# Mutations at the interface of a nanobody with BrxF

The target was BrxF, a P-loop-containing protein of the BREX-3 system from Limosilactobacillus mucosae, or possibly one domain of it. The site comprised helical surface, neighbouring loops and a strand.

Target sequence: MNDELLKAIQQSVNDIQGNYYKLKVIKTKSANVNELCKKLGLPYINVNLQLSLFLMKNQSKNNPLTAQQWINNLCKNYQVIVLDYFELLYKPSLKLQPISLMRNLSKYNGIILIWRYDVHRCSNGKISLVYANPNHLEYQIDDITTEEYMGEDYEI

Starting nanobody: QVQLQESGGGLVQPGGSLRLSCAASGSISNIYSVGWYRQVPGKERELVATIFGFGFKNFADSARGRFTISRGNAKNTVYLQMNNLKPEDTAVYYCWSFDADSDGEPTWGQGTQVTVSS

Computed backbone of the complex, before any changes:
């Protein structure tokens, strides 16, 4: 289990380097991703934790522009980064499209997203990432390509 | 089993430069994570720099902007170029590699001492 995830993470870093969008989404329920990234020498960020700490220090900056600037600056500091636990970016008041935002950032920097929510395989072969907002009983749905996706539930 | 041998350490004045080399006993594929850690006596080893696959790199905050990391053409040598060295860079520097296809254990070199002192 952990060995397979470790291999998936390492392979994802290698796979994305030549891509225009250097994005990979890894579906997993594992709580050990931080430890695996340490073994690989990869930077790992718990986004909920770090963004929350940032916003608490800067209470007047709890707005969409500030959160987007924070994530932009974070990703610029790393040629490749693993982002985990980013539900805070889905907060409706931020009016962000997290997957689209990350894809745009991935033009220049490698981004590996740890996806812990629903995934649907569409009949046309597309992979849909589905985030259900618990406060609104609505969904944010983002399509990704099969090349951008790696998950245990993924079948072709 | 890959074996790693460091070289290039030594004594240097503050503001100076050193280039560390790490030679692998065999070829290191482009899938390996390869890089450098350092250790000050009484402290845990800390990451300095990592190079991945085709060229993605990660640097510790203390190294960013001053150090660079590269692979040699044959992919069995890794270099750490250290510029603008400070006394706090004094440590034993270890070459390190990891392949997820192994048994989950990294390979470490024996270490090379870097001392930054006037």
């Amino acid at each position: 289990m952990n060995d397979e995830l470790l291999k998936a993470i390492q392979q994802s870093v290698n796979d994305i380097q030549g891509n225009y969008y250097k994005l990979k989404v890894i579906k997993t329920k594992s709580a050990n991703v931080n430890e695996l990234c340490k073994k690989l020498g990869l930077p790992y960020i718990n986004v909920n934790l770090q963004l929350s700490l940032f916003l608490m220090k800067n209470q007047s900056k709890n707005n969409p522009l500030t959160a987007q600037q924070w994530i932009n600056n974070l990703c610029k500091n790393y040629q490749v980064i693993v982002l985990d636990y980013f539900e805070l970016l889905y907060k409706p008041s931020l009016k962000l499209q997290p997957i689209s935002l990350m894809r745009n950032l991935s033009k220049y920097n490698g981004i590996i997203l740890i996806w812990r929510y629903d995934v649907h395989r569409c009949s046309n072969g597309k992979i849909s990432l589905v985030y259900a907002n618990p406060n609104h009983l609505e969904y944010q749905i983002d399509d990704i390509t099969t090349e951008e996706y790696m998950g245990e539930d993924y079948e072709i | 089993q890959v074996q790693l041998q460091e070289s290039g350490g030594g004594l240097v004045q503050p503001g100076g430069s050193l280039r560390l080399s790490c030679a692998a006993s065999g070829s290191i594929s482009n899938i390996y994570s390869v890089g450098w850690y350092r250790q000050v006596p009484g402290k845990e080893r800390e990451l300095v720099a990592t190079i991945f696959g085709f060229g993605f790199k990660n640097f510790a905050d203390s190294a960013r902007g001053r150090f660079t990391i590269s692979r040699g053409n044959a992919k069995n040598t890794v270099y750490l170029q250290m510029n603008n060295l400070k006394p706090e860079d004094t440590a034993v520097y270890y070459c390190w590699s990891f392949d997820a296809d192994s048994d989950g254990e990294p390979t470490w070199g024996q270490g090379t001492q870097v001392t930054v002192s006037s």

All structures and outcomes were computed, with every effect judged by comparing predicted interfaces rather than by experiment. Residues are numbered sequentially along each chain, not by an antibody scheme. Mutations were always made in the nanobody, on the best design so far, called the parent.

## 1. Ser33→Leu

Ser33, in CDR1, lay against target Leu40 and hydrogen-bonded to its backbone. With leucine, predicted binding was much weaker. No reliable pose emerged, probably because leucine adds bulk and lacks a hydroxyl for that bond.

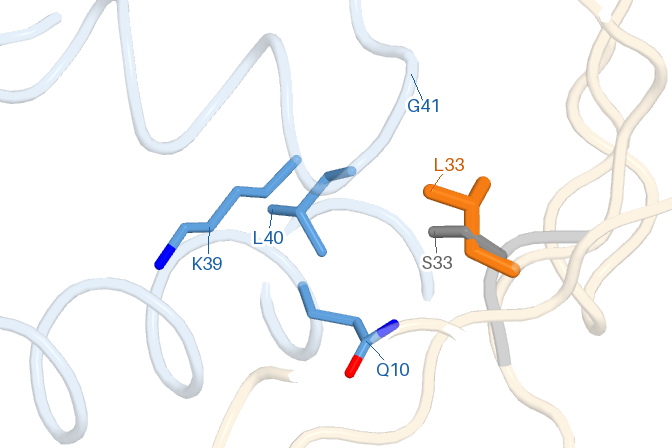
Ser33→Leu overlaid on the parent pose near target Gln10 and Lys39–Gly41, with the old side chain gray, the new orange and target residues blue. The close-ups each come from a single predicted structure, whose polar contacts are dashed; some don't hold up in repeat predictions, and the text doesn't count them.

## 2. Lys57→Pro

The backbone of Lys57, in CDR2, hydrogen-bonded to target Gln79. The proline variant was a far poorer predicted binder and could not be placed with confidence. Proline has no amide hydrogen and restricts the backbone, either of which could disrupt this pairing.

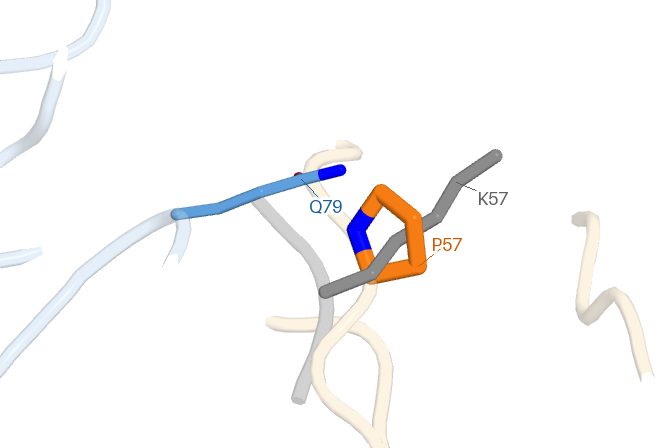
Lys57→Pro overlaid on the parent pose beside target Gln79.

## 3. Phe56→Arg

Phe56, in CDR2, touched target Ile16, Gln17, Lys22, Gln79, Val80 and Gly110, and its backbone bonded to Gln17. Arginine was predicted to bind far worse, leaving the pose uncertain. A positive charge probably suited this partly hydrophobic patch poorly.

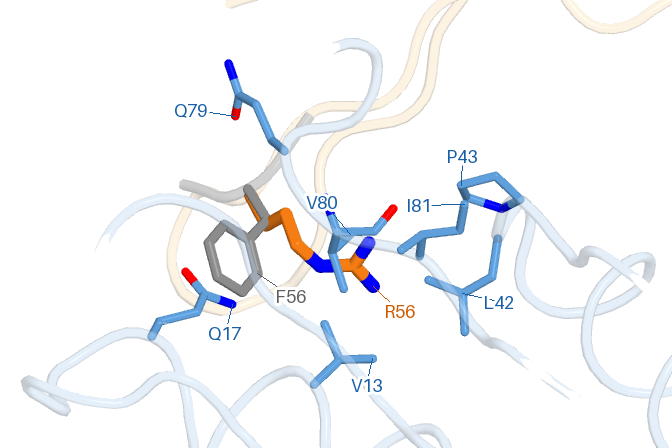
Phe56→Arg overlaid on the parent pose, with target Val13, Gln17, Gln79 and Val80 among its neighbours.

## 4. Phe54→Asn

Phe54, in CDR2, rested on target Gln17 and bonded to it through the backbone. The modelled interface improved, and this design became the parent.

Asn54 kept both contacts and added a hydrogen bond to the target Val13 backbone, suggesting that a small amide suited this helix better than a ring. Elsewhere, nanobody Tyr32 met target Gln10 and Leu40, and Tyr37 bonded to the Lys38 backbone. Nanobody Ile31 and Gly55 lost bonds to Asn14 and Gln17, respectively, and Phe56 left Lys22.

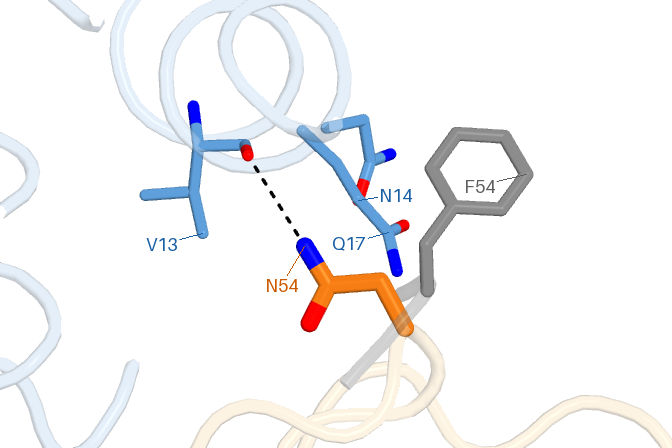
Phe54→Asn beside target Val13, Asn14 and Gln17.

## 5. Asn58→Val

In the new parent, Asn58 of CDR2 touched target Pro43 and Tyr78 and bonded to the backbones of Gln79 and Val80. Valine came out far behind in the prediction, with no dependable pose. Its side chain cannot hydrogen-bond, which likely removed an anchor.

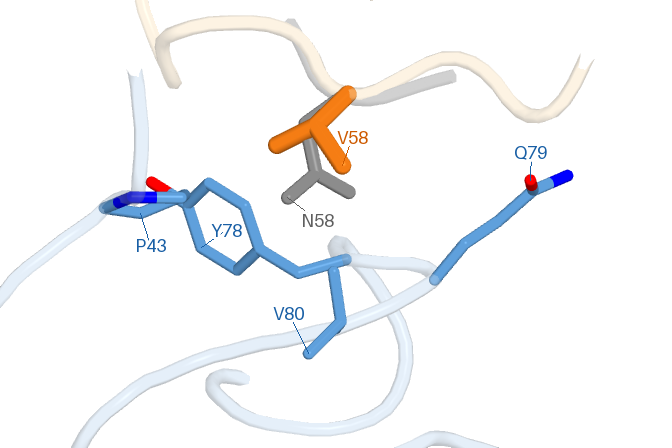
Asn58→Val overlaid on the parent pose near target Pro43 and Tyr78–Val80.

## 6. Phe98→Gly

Phe98, in CDR3, lay across target Lys39 and Leu40. Predicted binding became much weaker, and the model settled on no clear arrangement. Removing the ring presumably left Leu40 less covered and the loop more flexible.

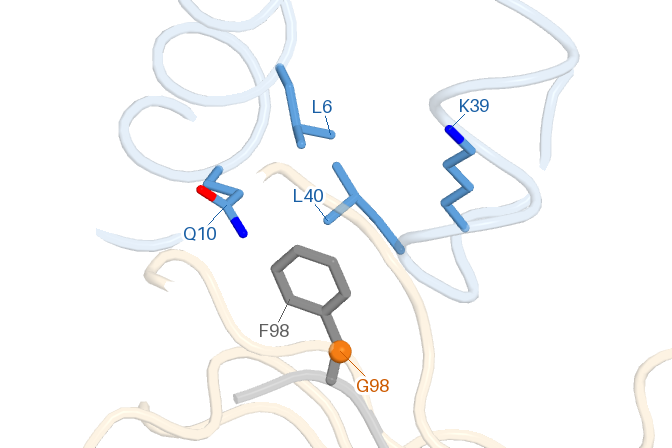
Phe98→Gly near target Leu6, Gln10, Lys39 and Leu40.

## 7. Tyr32→Ile + Phe98→Glu

Tyr32, in CDR1, touched target Gln10 and Leu40 and bonded to the Gln10 backbone, while Phe98 covered Lys39 and Leu40. The pair was predicted to bind much worse and yielded no trustworthy pose. Losing two rings around Leu40 was a plausible cause, though their contributions could not be separated.

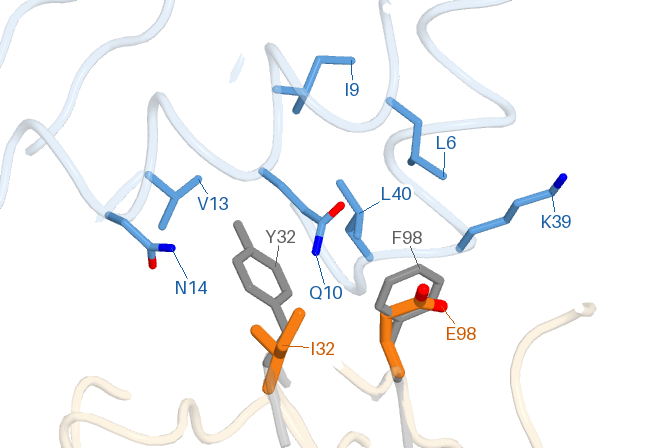
Tyr32→Ile + Phe98→Glu overlaid on the parent pose around target Gln10, Val13, Lys39 and Leu40.

## 8. Trp96→Ser + Phe98→Ser

Trp96, in CDR3, contacted target Leu40 and Gly41, next to Phe98 on Lys39 and Leu40. The modelled interface deteriorated sharply. Ser96 made no consistent contact and Ser98 reached only Leu40, although nanobody Tyr32 gained Val13. Together, the serines probably buried too little surface.

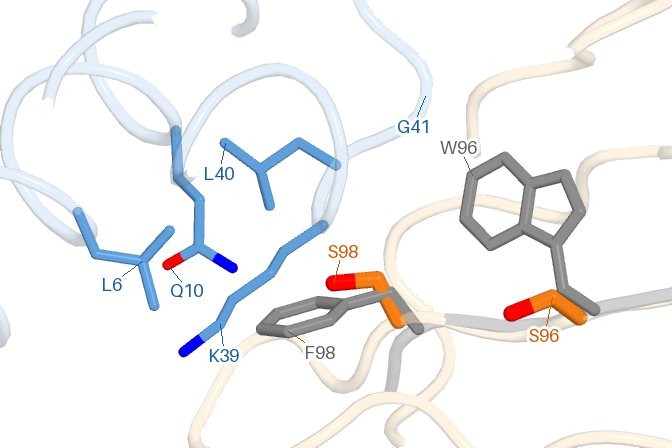
Trp96→Ser + Phe98→Ser near target Leu6, Gln10 and Lys39–Gly41.

## 9. Pro106→Val

Pro106, in CDR3, sat against target Lys39. The valine variant was a poorer predicted binder. Val106 still touched Lys39, but nanobody Glu105 lost its salt bridge to that lysine. The loop may have shifted, with no new bond to compensate.

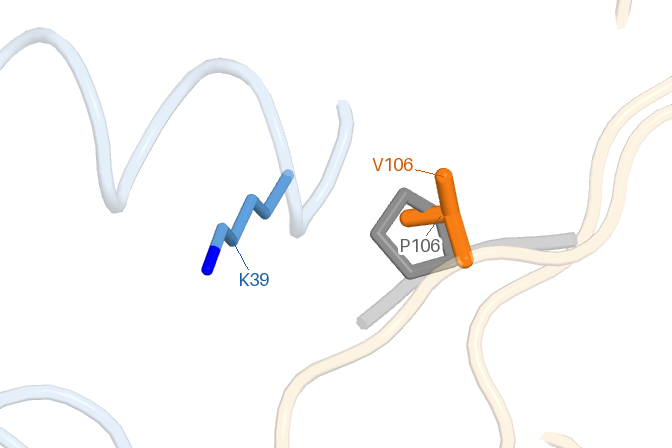
Pro106→Val beside target Lys39.

## 10. Tyr32→Ile + Phe56→Thr

Tyr32 contacted target Gln10 and Leu40, and Phe56 lay against Ile16, Gln17, Gln79 and Val80. This combination fell far behind in the prediction, and its placement was unreliable. Both replacements were smaller and β-branched, so either could have loosened the packing.

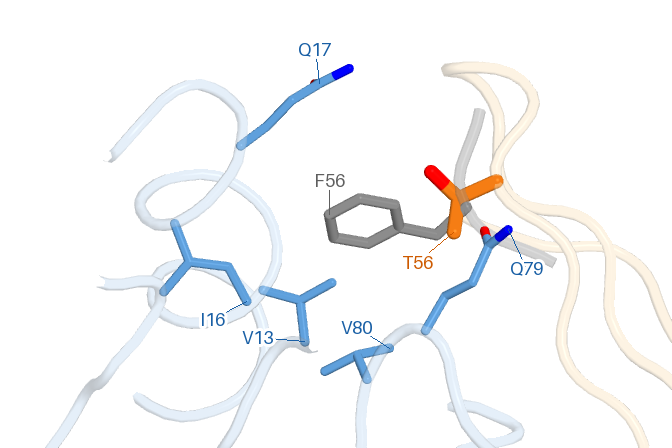
Phe56→Thr overlaid on the parent pose near target Val13, Ile16, Gln17, Gln79 and Val80.

## 11. Phe56→Tyr + Lys57→Pro

Phe56 occupied the patch between target Ile16 and Val80, and the Lys57 backbone bonded to Gln79. Predicted binding was far weaker, without a credible pose. Proline had done comparable damage alone, so the effect of tyrosine remained unknown.

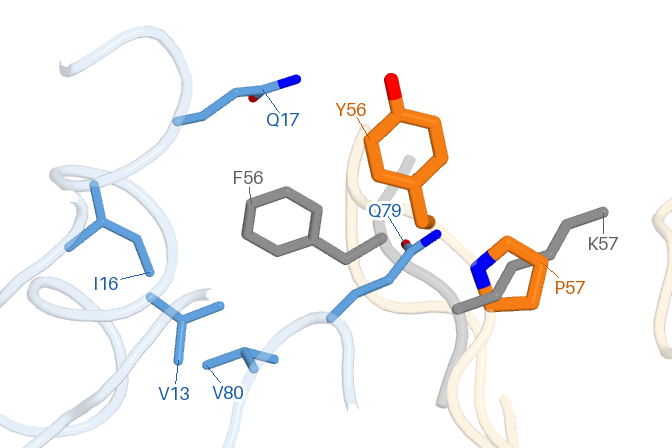
Phe56→Tyr + Lys57→Pro overlaid on the parent pose near target Ile16, Gln17, Gln79 and Val80.

## 12. Phe56→Leu + Pro106→Lys

Phe56 touched target Ile16, Gln17, Gln79 and Val80, and Pro106 touched Lys39. The design was predicted to bind better, and both mutations were carried forward.

Leu56 retained hydrophobic contact with Ile16 and Val80 and still touched Gln79. Lys106 stayed against Lys39 and added hydrogen bonds to the target Lys38 and Lys39 backbones, where carbonyls near a helix end could suit an amino group. Those bonds may have offset the loss of the nanobody's Tyr37 hydrogen bond and Glu105 salt bridge, but neither mutation was tested alone.

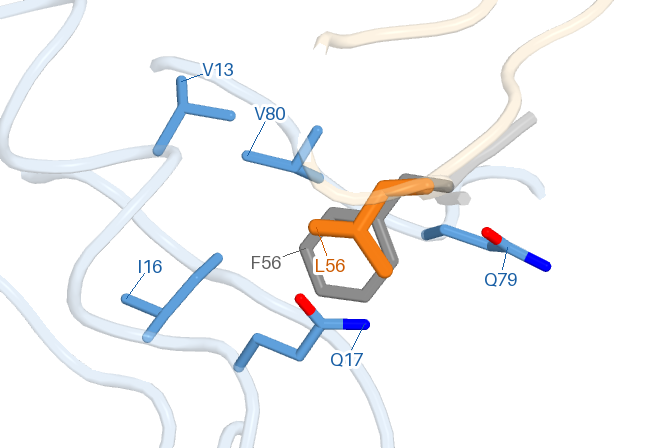
Phe56→Leu near target Val13, Ile16, Gln17, Gln79 and Val80.

## 13. Asn54→Phe

Asn54 now bonded to the target Val13 backbone and, through both side chain and backbone, to Gln17. Restoring phenylalanine made the modelled interface deteriorate greatly. The ring lay on Asn14 and Gln17 without any of these bonds, supporting the inference that hydrogen bonding mattered more here than bulk.

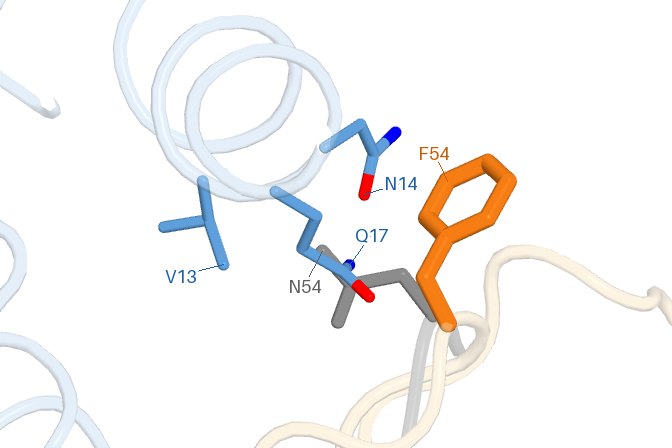
Asn54→Phe beside target Val13, Asn14 and Gln17.

## 14. Lys57→Thr

Lys57 contacted target Gln79 only through its backbone hydrogen bond. Threonine came out behind in the prediction. It kept that bond and added another to Gln79, and nanobody Tyr32 gained one to the Gln10 backbone, so the contacts did not explain the decline.

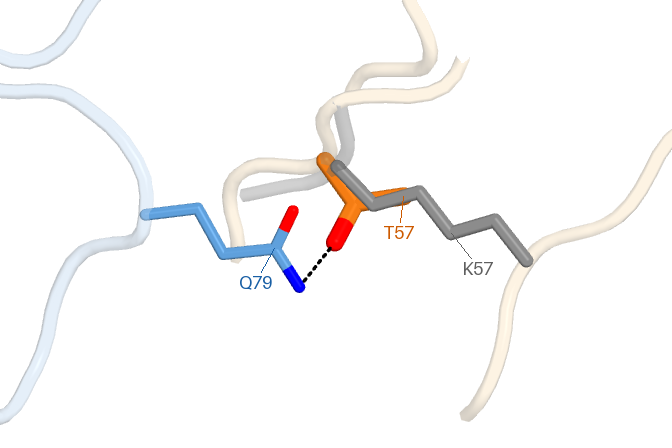
Lys57→Thr beside target Gln79.

## 15. Tyr32→Ile + Asn54→His

Tyr32 rested on target Gln10 and Leu40, while Asn54 bonded to Val13 and Gln17. The result was a much poorer predicted binder with an unresolved pose. Histidine may have fitted the asparagine's bonding geometry badly, but every design containing Ile32 had fared similarly, leaving the cause open.

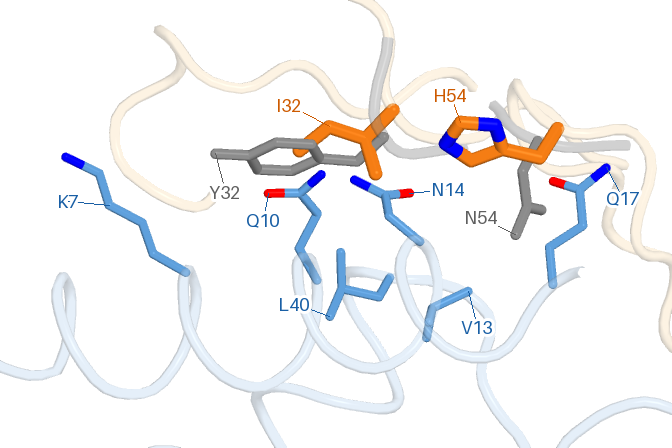
Tyr32→Ile + Asn54→His near target Gln10, Val13, Asn14, Gln17 and Leu40.

## 16. Tyr32→Phe

In the parent, Tyr32 touched target Gln10 and Leu40 without hydrogen-bonding. Predicted binding was stronger with phenylalanine, and the mutation was kept. Phe32 held both contacts and added Val13 and Asn14, while the backbone of nanobody Ala100 bonded to target Lys7. Without its hydroxyl, the ring could probably settle more closely against the helix.

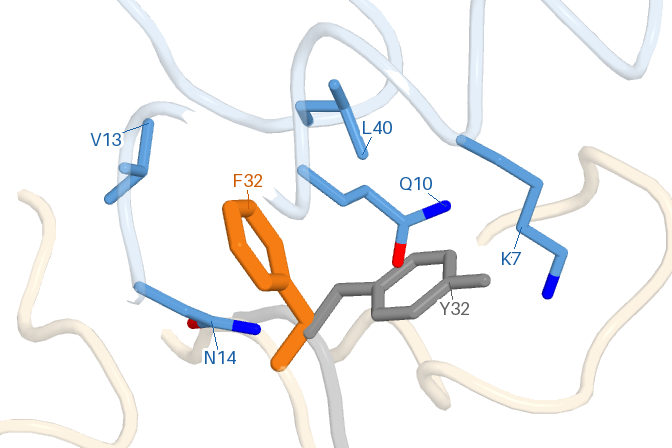
Tyr32→Phe near target Lys7, Gln10, Val13, Asn14 and Leu40.

## What the predictions favored

Design 16 was the best overall, carrying Tyr32→Phe + Phe54→Asn + Phe56→Leu + Pro106→Lys. It had a confidently modelled interface and was predicted to bind far better than the starting nanobody.

Final nanobody: QVQLQESGGGLVQPGGSLRLSCAASGSISNIFSVGWYRQVPGKERELVATIFGNGLKNFADSARGRFTISRGNAKNTVYLQMNNLKPEDTAVYYCWSFDADSDGEKTWGQGTQVTVSS

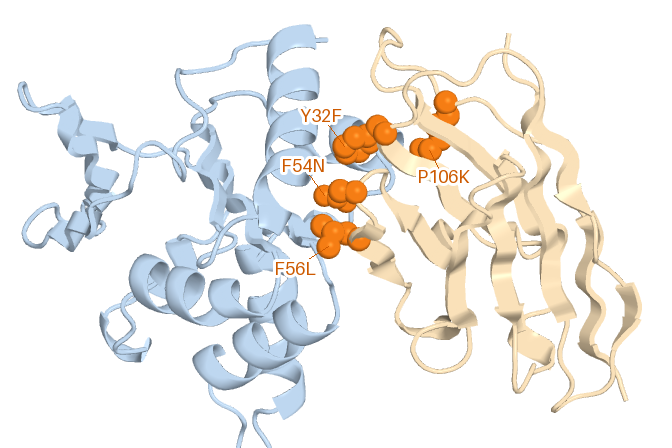
The final complex, with the target pale blue, the nanobody pale orange and the mutated side chains as orange spheres.

The predictions favored aromatic cover of target Leu40, supplied by nanobody Phe32, Trp96 and Phe98. On the patch around target Val80, they favored a hydrophobic residue at nanobody position 56, either phenylalanine or leucine.

They also favored polar side chains able to reach the target's backbone: Ser33 to Leu40, Asn54 to Val13, and Asn58 to Gln79 and Val80. Lys106 did likewise at Lys38 and Lys39, although its benefit was seen only together with Leu56. At position 57, lysine was preferred, with its backbone bonded to target Gln79.

The changes to avoid, by these predictions, were hydrophobic replacements at nanobody positions 33, 54 and 58, arginine at 56, proline or threonine at 57, valine at 106, and removal of the CDR3 rings. Isoleucine at 32 was suspect but never tested alone.